# Shaping a minibinder for a Paenibacillus FeS cluster biogenesis protein

The target is an FeS cluster biogenesis domain-containing protein from Paenibacillus.

Target sequence: MNVHFTEEAAEFVRSRFFADSSAGALKLAYDTDGCGCAVNGVAALWVVDSPEEDDRLARSNVFTVFFDPRQELFFEDRLTVDRKPGQQTLVLKSSQQTYNPAMKTTDLRSKAGV

Starting binder: NALTEAEMLRLMRMEERLMRKIRRFLRRQAGEEVEEEEEGEAVYSAAELIRIYEYYLMMMRMMYEAAARRAAQQ

The predicted pose of the binder on its target:
């Protein structure tokens, strides 16, 4: 899996989640919790402390990005994360399709868990 | 029992991707050099493939259960 961040997407993620050089990584996930049905899961980008045991490392131009091998079935091999001007969300797409035009980012790191 | 066309296509694409991972594993088991520099497409172990297959079956079951709930609410 290859996850490329455009310059604008990289600046958005860095400024929001890594501005003070805080530790962590990203995880590309297929989130089914919000809709209550597996058929309408959505791509999401999570900020995490570390990979889970079975997570694999994707290739990326800017960030450390993990993914669950089971969820790889939802994605093509080459993905782009972009940011549309004026939006507070990201776009996940490939050369063939848009996976999520308004992809949410969620910080799940435990050091913010007070 | 009726999945929508979109649901059926999603399952078919997931199955195709799963079959591609299985074929890559079998080629390596047969002694072929499977290039990992398609870079971001790993060759998974048998144990990993079983977990991926179990996840696919779970997703399929959930989709059929959702379809049954839709039919009951009509």
């Amino acid at each position: 899996m290859n996850v490329h961040f455009t310059e604008e997407a990289a600046e958005f993620v860095r400024s929001r989640f890594f501005a003070d050089s805080s530790a962590g990584a990203l995880k590309l996930a297929y989130d089914t919790d919000g809709c209550g049905c597996a058929v309408n899961g959505v791509a999401a980008l999570w900020v995490v402390d570390s990979p889970e045991e079975d997570d694999r490392l994707a290739r990326s131009n800017v960030f450390t990005v993990f993914f669950d091998p089971r969820q790889e079935l939802f994605f093509e091999d080459r993905l782009t994360v972009d940011r549309k001007p004026g939006q507070q969300t990201l776009v996940l797409k490939s050369s063939q399709q848009t996976y999520n035009p308004a992809m949410k980012t969620t910080d799940l790191r435990s050091k913010a868990g007070v | 029992n009726a999945l929508t066309e979109a649901e059926m296509l999603r399952l078919m694409r997931m199955e195709e991707r799963l079959m591609r991972k299985i074929r890559r594993f079998l080629r390596r088991q047969a002694g072929e050099e499977v290039e990992e520099e398609e870079e971001g497409e790993a060759v998974y172990s048998a144990a990993e493939l079983i977990r991926i297959y179990e996840y696919y079956l779970m997703m399929m079951r959930m989709m059929y259960e959702a379809a049954a709930r839709r039919a009951a609410q009509q």

Nothing here is measured experimentally; all structures and binding effects are computational predictions.

## The helical face and its connecting loop

Step 1. Do the binder changes Glu7→Arg, Arg51→Glu and Tyr56→Gly leave binding intact?

Prediction: No, they impair it severely. The original residues only graze the target, at Val39, Asp54, Arg70 and Leu73, yet the variant cannot be placed reliably. Glycine may destabilize the binder's second helix, although either charge reversal could also contribute.

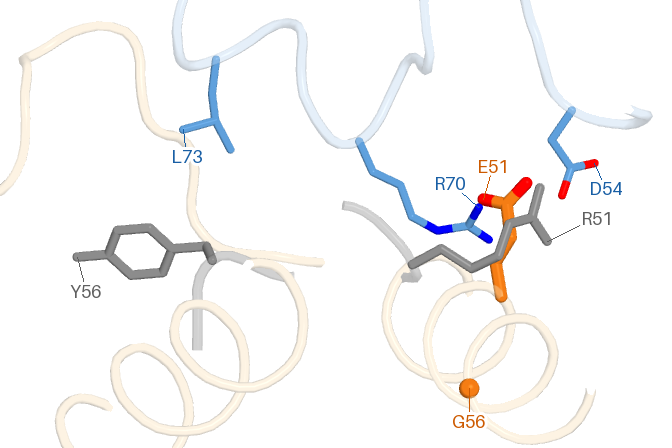
Arg51→Glu and Tyr56→Gly, with old side chains gray, new ones orange, and target Asp54, Arg70 and Leu73 blue. Only one of the repeated predictions is pictured each time, with dashes for its possible hydrogen bonds; some don't hold up in repeat predictions, and the text doesn't count them.

Step 2. Would a variant with Arg17→Trp and Met59→Trp be preferred over the running best?

Prediction: No, the starting binder binds far better. Its Arg17 hydrogen-bonds to the target's Leu73 backbone, while its Met59 rests against target Ala38 and Phe74. No dependable binding arrangement emerges with the tryptophans, perhaps because one or both are too bulky.

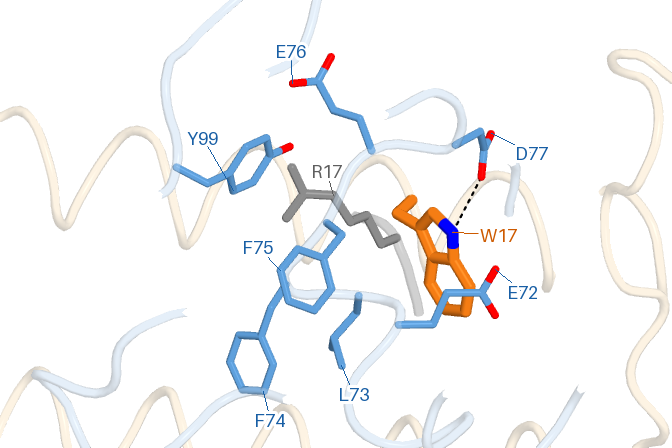
Arg17→Trp beside target Leu73, Phe74 and Phe75.

Step 3. Is Arg17→Met with Leu18→Ile beneficial, detrimental or neutral?

Prediction: Detrimental. Both original residues meet target Leu73, the leucine only lightly, and the variant's placement is uncertain. Methionine cannot supply arginine's side-chain hydrogen bond, a plausible cause that this pairing does not isolate.

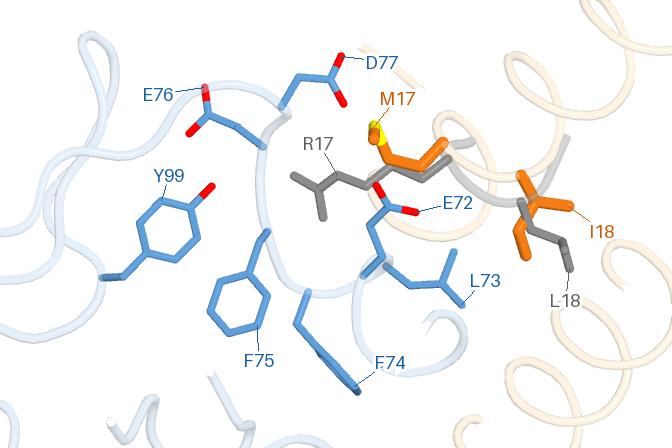
Arg17→Met and Leu18→Ile near target Glu72, Leu73 and Phe75.

Step 4. Do Ala42→Gln and Tyr55→Phe damage the interface?

Prediction: No, they likely benefit binding, and both enter the running best. In the binder's loop, alanine hardly reaches target Arg56, whereas glutamine hydrogen-bonds to it and to the Leu57 backbone, and lies against Phe67. Binder Val43 also gains a backbone hydrogen bond to Arg56, and binder Glu41 no longer sits near the like-charged target Asp77. Phe55 keeps tyrosine's packing against target Arg70 and Phe74. The contacts point toward the loop, but either change could be responsible.

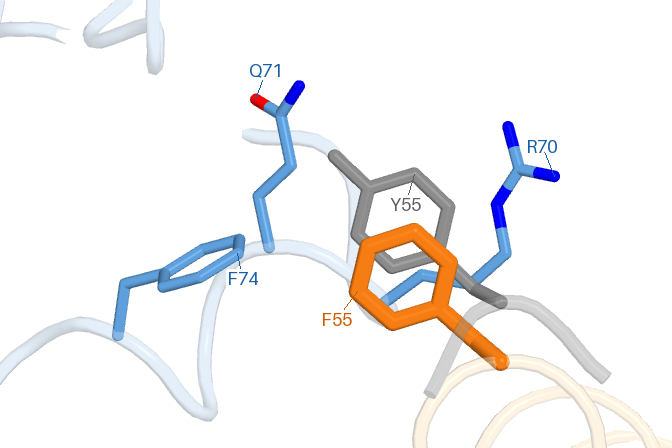
Tyr55→Phe beside target Arg70, Gln71 and Phe74.

Step 5. Does binding survive Val43→Ser, Phe55→Thr and Met62→Ser?

Prediction: Yes, and it improves, so all three carry forward. Ser43 keeps the backbone bond to target Arg56. Thr55 retains the packing and adds a hydrogen bond to the target's Arg70 backbone. Where Met62 only brushes target Ala38, Ser62 nestles against Ala38 and Val39 and bonds to their backbones. Small hydroxyl side chains seem to suit this accessible backbone, though no single change can take the credit.

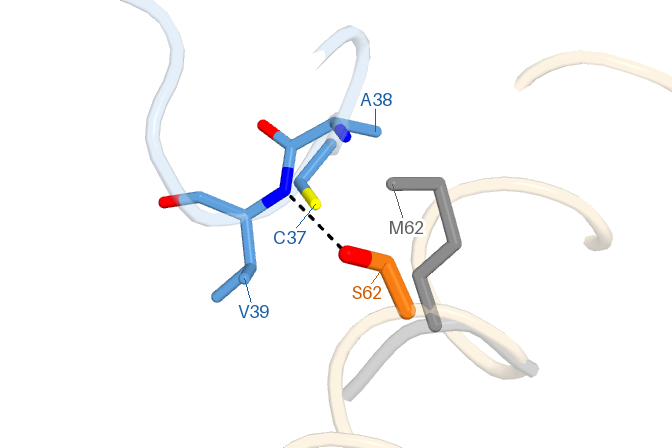
Met62→Ser near target Cys37, Ala38 and Val39, with the old binder laid onto the new pose.

## The patch around target Ala38 and Val39

Step 6. Would Arg10→Tyr engage the target better than the running best?

Prediction: No, the running best binds better. Arginine hydrogen-bonds to target Tyr30 and the Val39 backbone. Tyrosine instead bonds to the target's Phe74 backbone and touches Gln97, while binder Ser62 loses its bond to Ala38. The new contacts apparently fail to compensate.

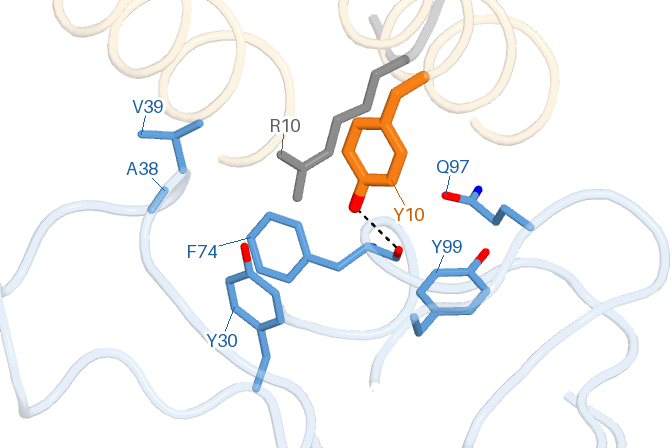
Arg10→Tyr among target Tyr30, Val39, Phe74 and Gln97.

Step 7. Which label fits Ser62→Lys: beneficial, detrimental or neutral?

Prediction: Detrimental. Lysine gives up serine's bonds to target Ala38 and Val39 and merely skims Thr32. Binder Met58 and Met59 also lose packing on this patch, suggesting that lysine disturbs the close fit.

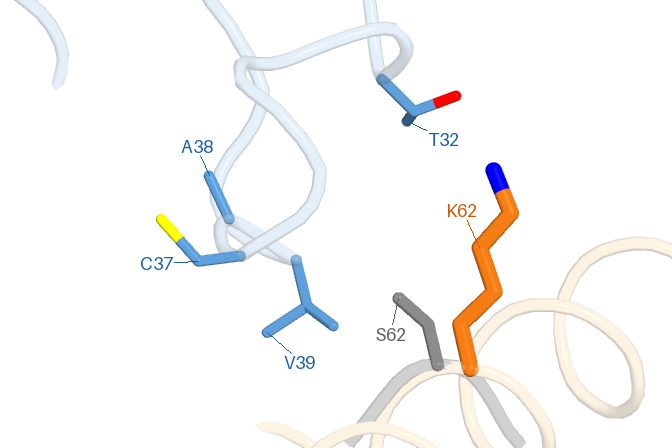
Ser62→Lys near target Thr32, Ala38 and Val39.

Step 8. Does Arg10→Leu harm the interface?

Prediction: Yes, binding likely suffers. Leucine lies against target Ala38 and Val39 but cannot make arginine's hydrogen bonds. Farther away, binder Thr55 loses its bond to target Arg70 and its packing on Phe74. Gains elsewhere, including a bond from binder Arg13 to target Gln97, seem insufficient in this setting.

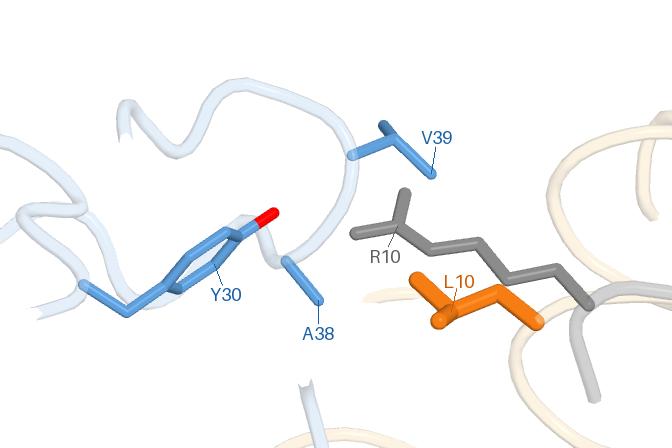
Arg10→Leu beside target Tyr30, Ala38 and Val39.

## The binder's loop and neighbouring helix

Step 9. Does Glu38→Tyr leave binding intact?

Prediction: Yes, and it improves it, giving a new running best. Glutamate's backbone bond to target Arg59 gives way to a hydrogen bond with the target's Met1 backbone and packing against Met1, Asn2, Asp77 and Arg78. Binder Glu39 gains a backbone bond to target Asn2 and recovers a salt bridge to Arg59 lost in step 5. An uncharged ring plausibly settles beside Asp77 more easily than an acid does.

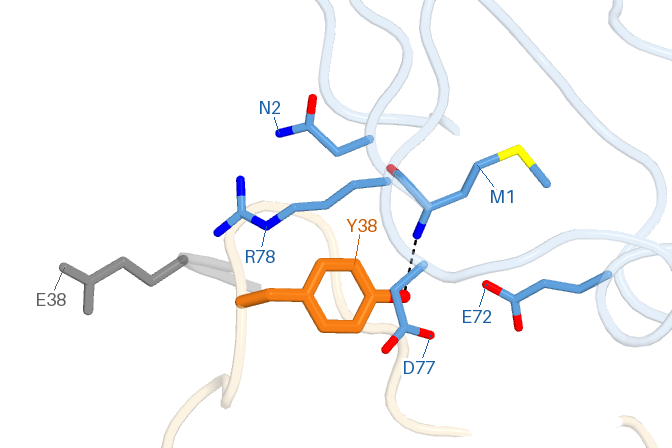
Glu38→Tyr near target Met1, Asn2, Asp77 and Arg78, with the old binder laid onto the new pose.

Step 10. Would Thr55→Phe be preferred over the running best?

Prediction: No; neither binds appreciably better, so threonine stays. Phenylalanine trades the hydrogen bond to the target's Arg70 backbone for packing on that residue, and still meets Phe74. The two ways of filling this site appear comparable.

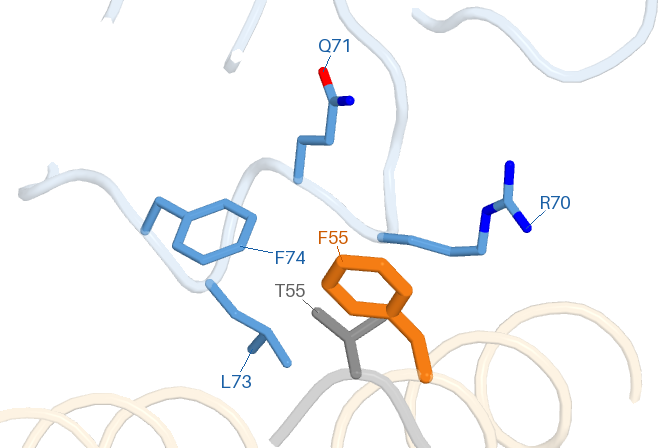
Thr55→Phe beside target Arg70, Leu73 and Phe74.

Step 11. Is Gln42→Ser best called beneficial, detrimental or neutral?

Prediction: Detrimental. The hydrogen bonds to target Arg56 and Leu57 and the packing on Phe67 disappear, leaving only glancing contacts. Serine is polar too, but probably too short to span the gap.

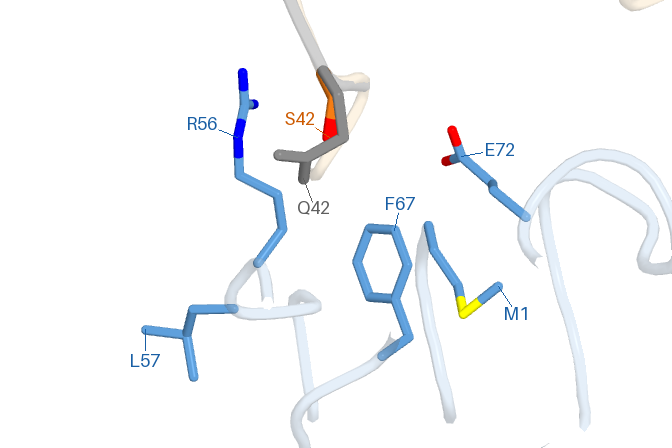
Gln42→Ser near target Arg56, Leu57 and Phe67.

Step 12. Do Glu39→Gly and Glu41→Lys damage the interface?

Prediction: Yes, binding likely suffers greatly. Glycine loses the salt bridge to target Arg59 and the backbone bond to Asn2, and binder Tyr38 loses its bond to target Met1. Position 41 goes from faint contact to nothing steady. The missing charge pair and a floppier loop could explain the drop, though lysine may share the blame.

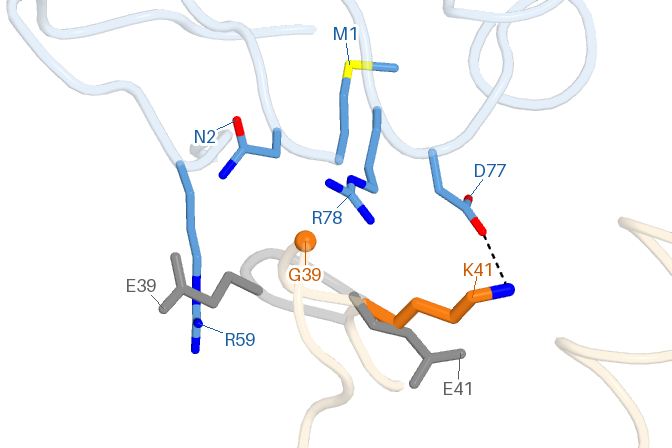
Glu39→Gly and Glu41→Lys near target Met1, Asn2 and Arg59.

Step 13. Does Ser43→Asp preserve binding?

Prediction: Yes, it is essentially untouched, and the running best keeps serine. Both residues bond to target Arg56 through their own backbone, as valine does after step 4, which may be why the side chain matters little.

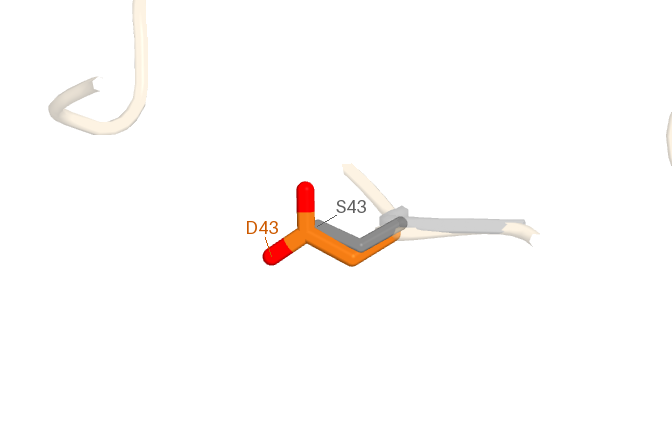
Ser43→Asp, with no target residue close enough to be drawn.

## The helices facing target Leu73 and Val39

Step 14. Would a variant with Tyr56→Asp, Met63→Leu and Ala66→Gly be favored for engaging the target?

Prediction: No, the running best binds far better. There, Met63 rests on target Val39, while Tyr56 and Ala66 lightly touch target Leu73 and Val39, respectively. The variant has no trustworthy placement, so contacts cannot identify the cause. Aspartate and glycine may weaken the helix.

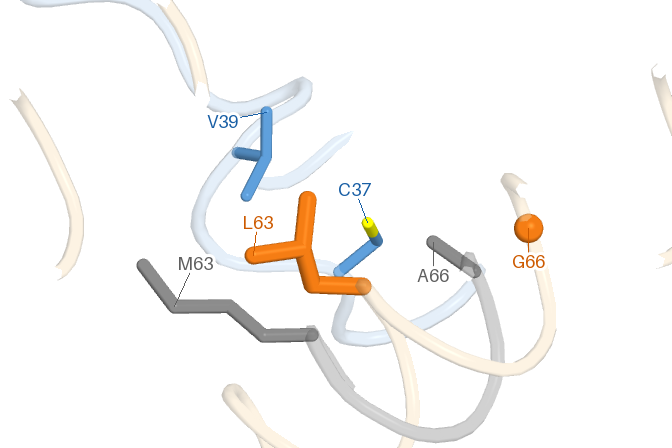
Met63→Leu and Ala66→Gly near target Cys37 and Val39.

Step 15. Is Tyr56→Asn beneficial, detrimental or neutral?

Prediction: Strongly detrimental. Asparagine actually packs against target Leu73, which tyrosine only grazes, so local contact does not explain the loss. However, binder Arg10, Thr55 and Ser62 each lose a hydrogen bond to the target's backbone. Tyrosine may brace the binder's helices, which would also fit the variants carrying glycine or aspartate here.

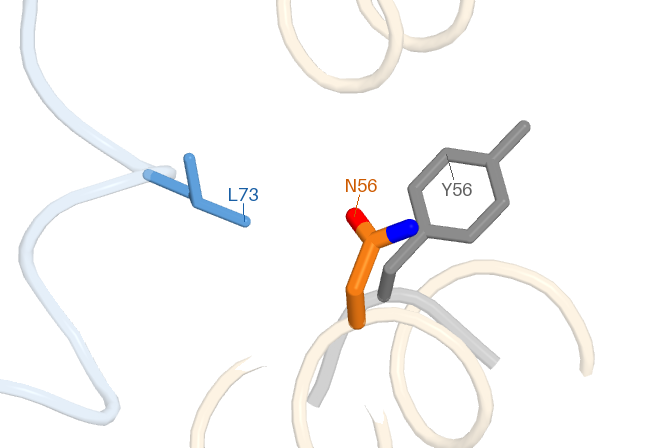
Tyr56→Asn beside target Leu73.

Step 16. Do Arg10→Leu, Glu36→Asp and Ser62→Glu together damage the interface?

Prediction: No, binding likely holds, and the running best stays unchanged. Leu10 exchanges hydrogen bonds for packing on target Val39, which binder Glu7 now also meets. Asp36 loses a faint contact with target Arg59, and Glu62 loses serine's hold on Ala38 and Val39. The contacts do not explain why this combination is tolerated when Arg10→Leu alone is not.

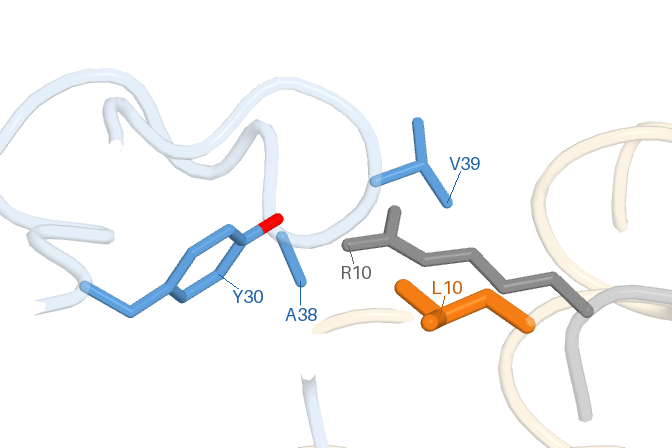
Arg10→Leu with target Tyr30, Ala38 and Val39.

## The whole interface

The best design overall carries Glu38→Tyr, Ala42→Gln, Val43→Ser, Tyr55→Thr and Met62→Ser. It is predicted to bind far better than the start, with a confidently modelled interface.

Final binder: NALTEAEMLRLMRMEERLMRKIRRFLRRQAGEEVEEEYEGEQSYSAAELIRIYETYLMMMRSMYEAAARRAAQQ

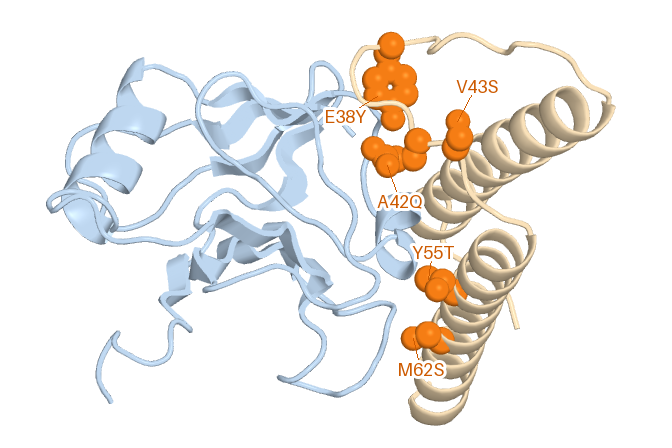
The final complex, with the target pale blue, the binder pale orange and side chains that differ from the start as orange spheres.

What does this target want from a binder? The predictions favor helices that cover target Leu73, Phe74, Ala38 and Val39 with nonpolar side chains, here including Met14, Ile52, Met59 and Met63. Around these, they favor hydrogen bonds to the target's backbone from binder Arg10, Arg17 and a small Ser62, although positions 10 and 62 tolerate one combined replacement. Position 55 accepts threonine or phenylalanine.

In the binder's loop, they favor tyrosine at 38 against the target's N-terminus, an acid at 39 facing target Arg59, and glutamine's polar reach at 42 toward target Arg56 and Leu57. Position 43 is more permissive.

They disfavor serine at 42, lysine at 62, and tyrosine or leucine at 10 as lone changes. Every combination that removes Arg17 or introduces glycine also fares poorly. Finally, they strongly favor keeping binder Tyr56, even though it scarcely meets the target.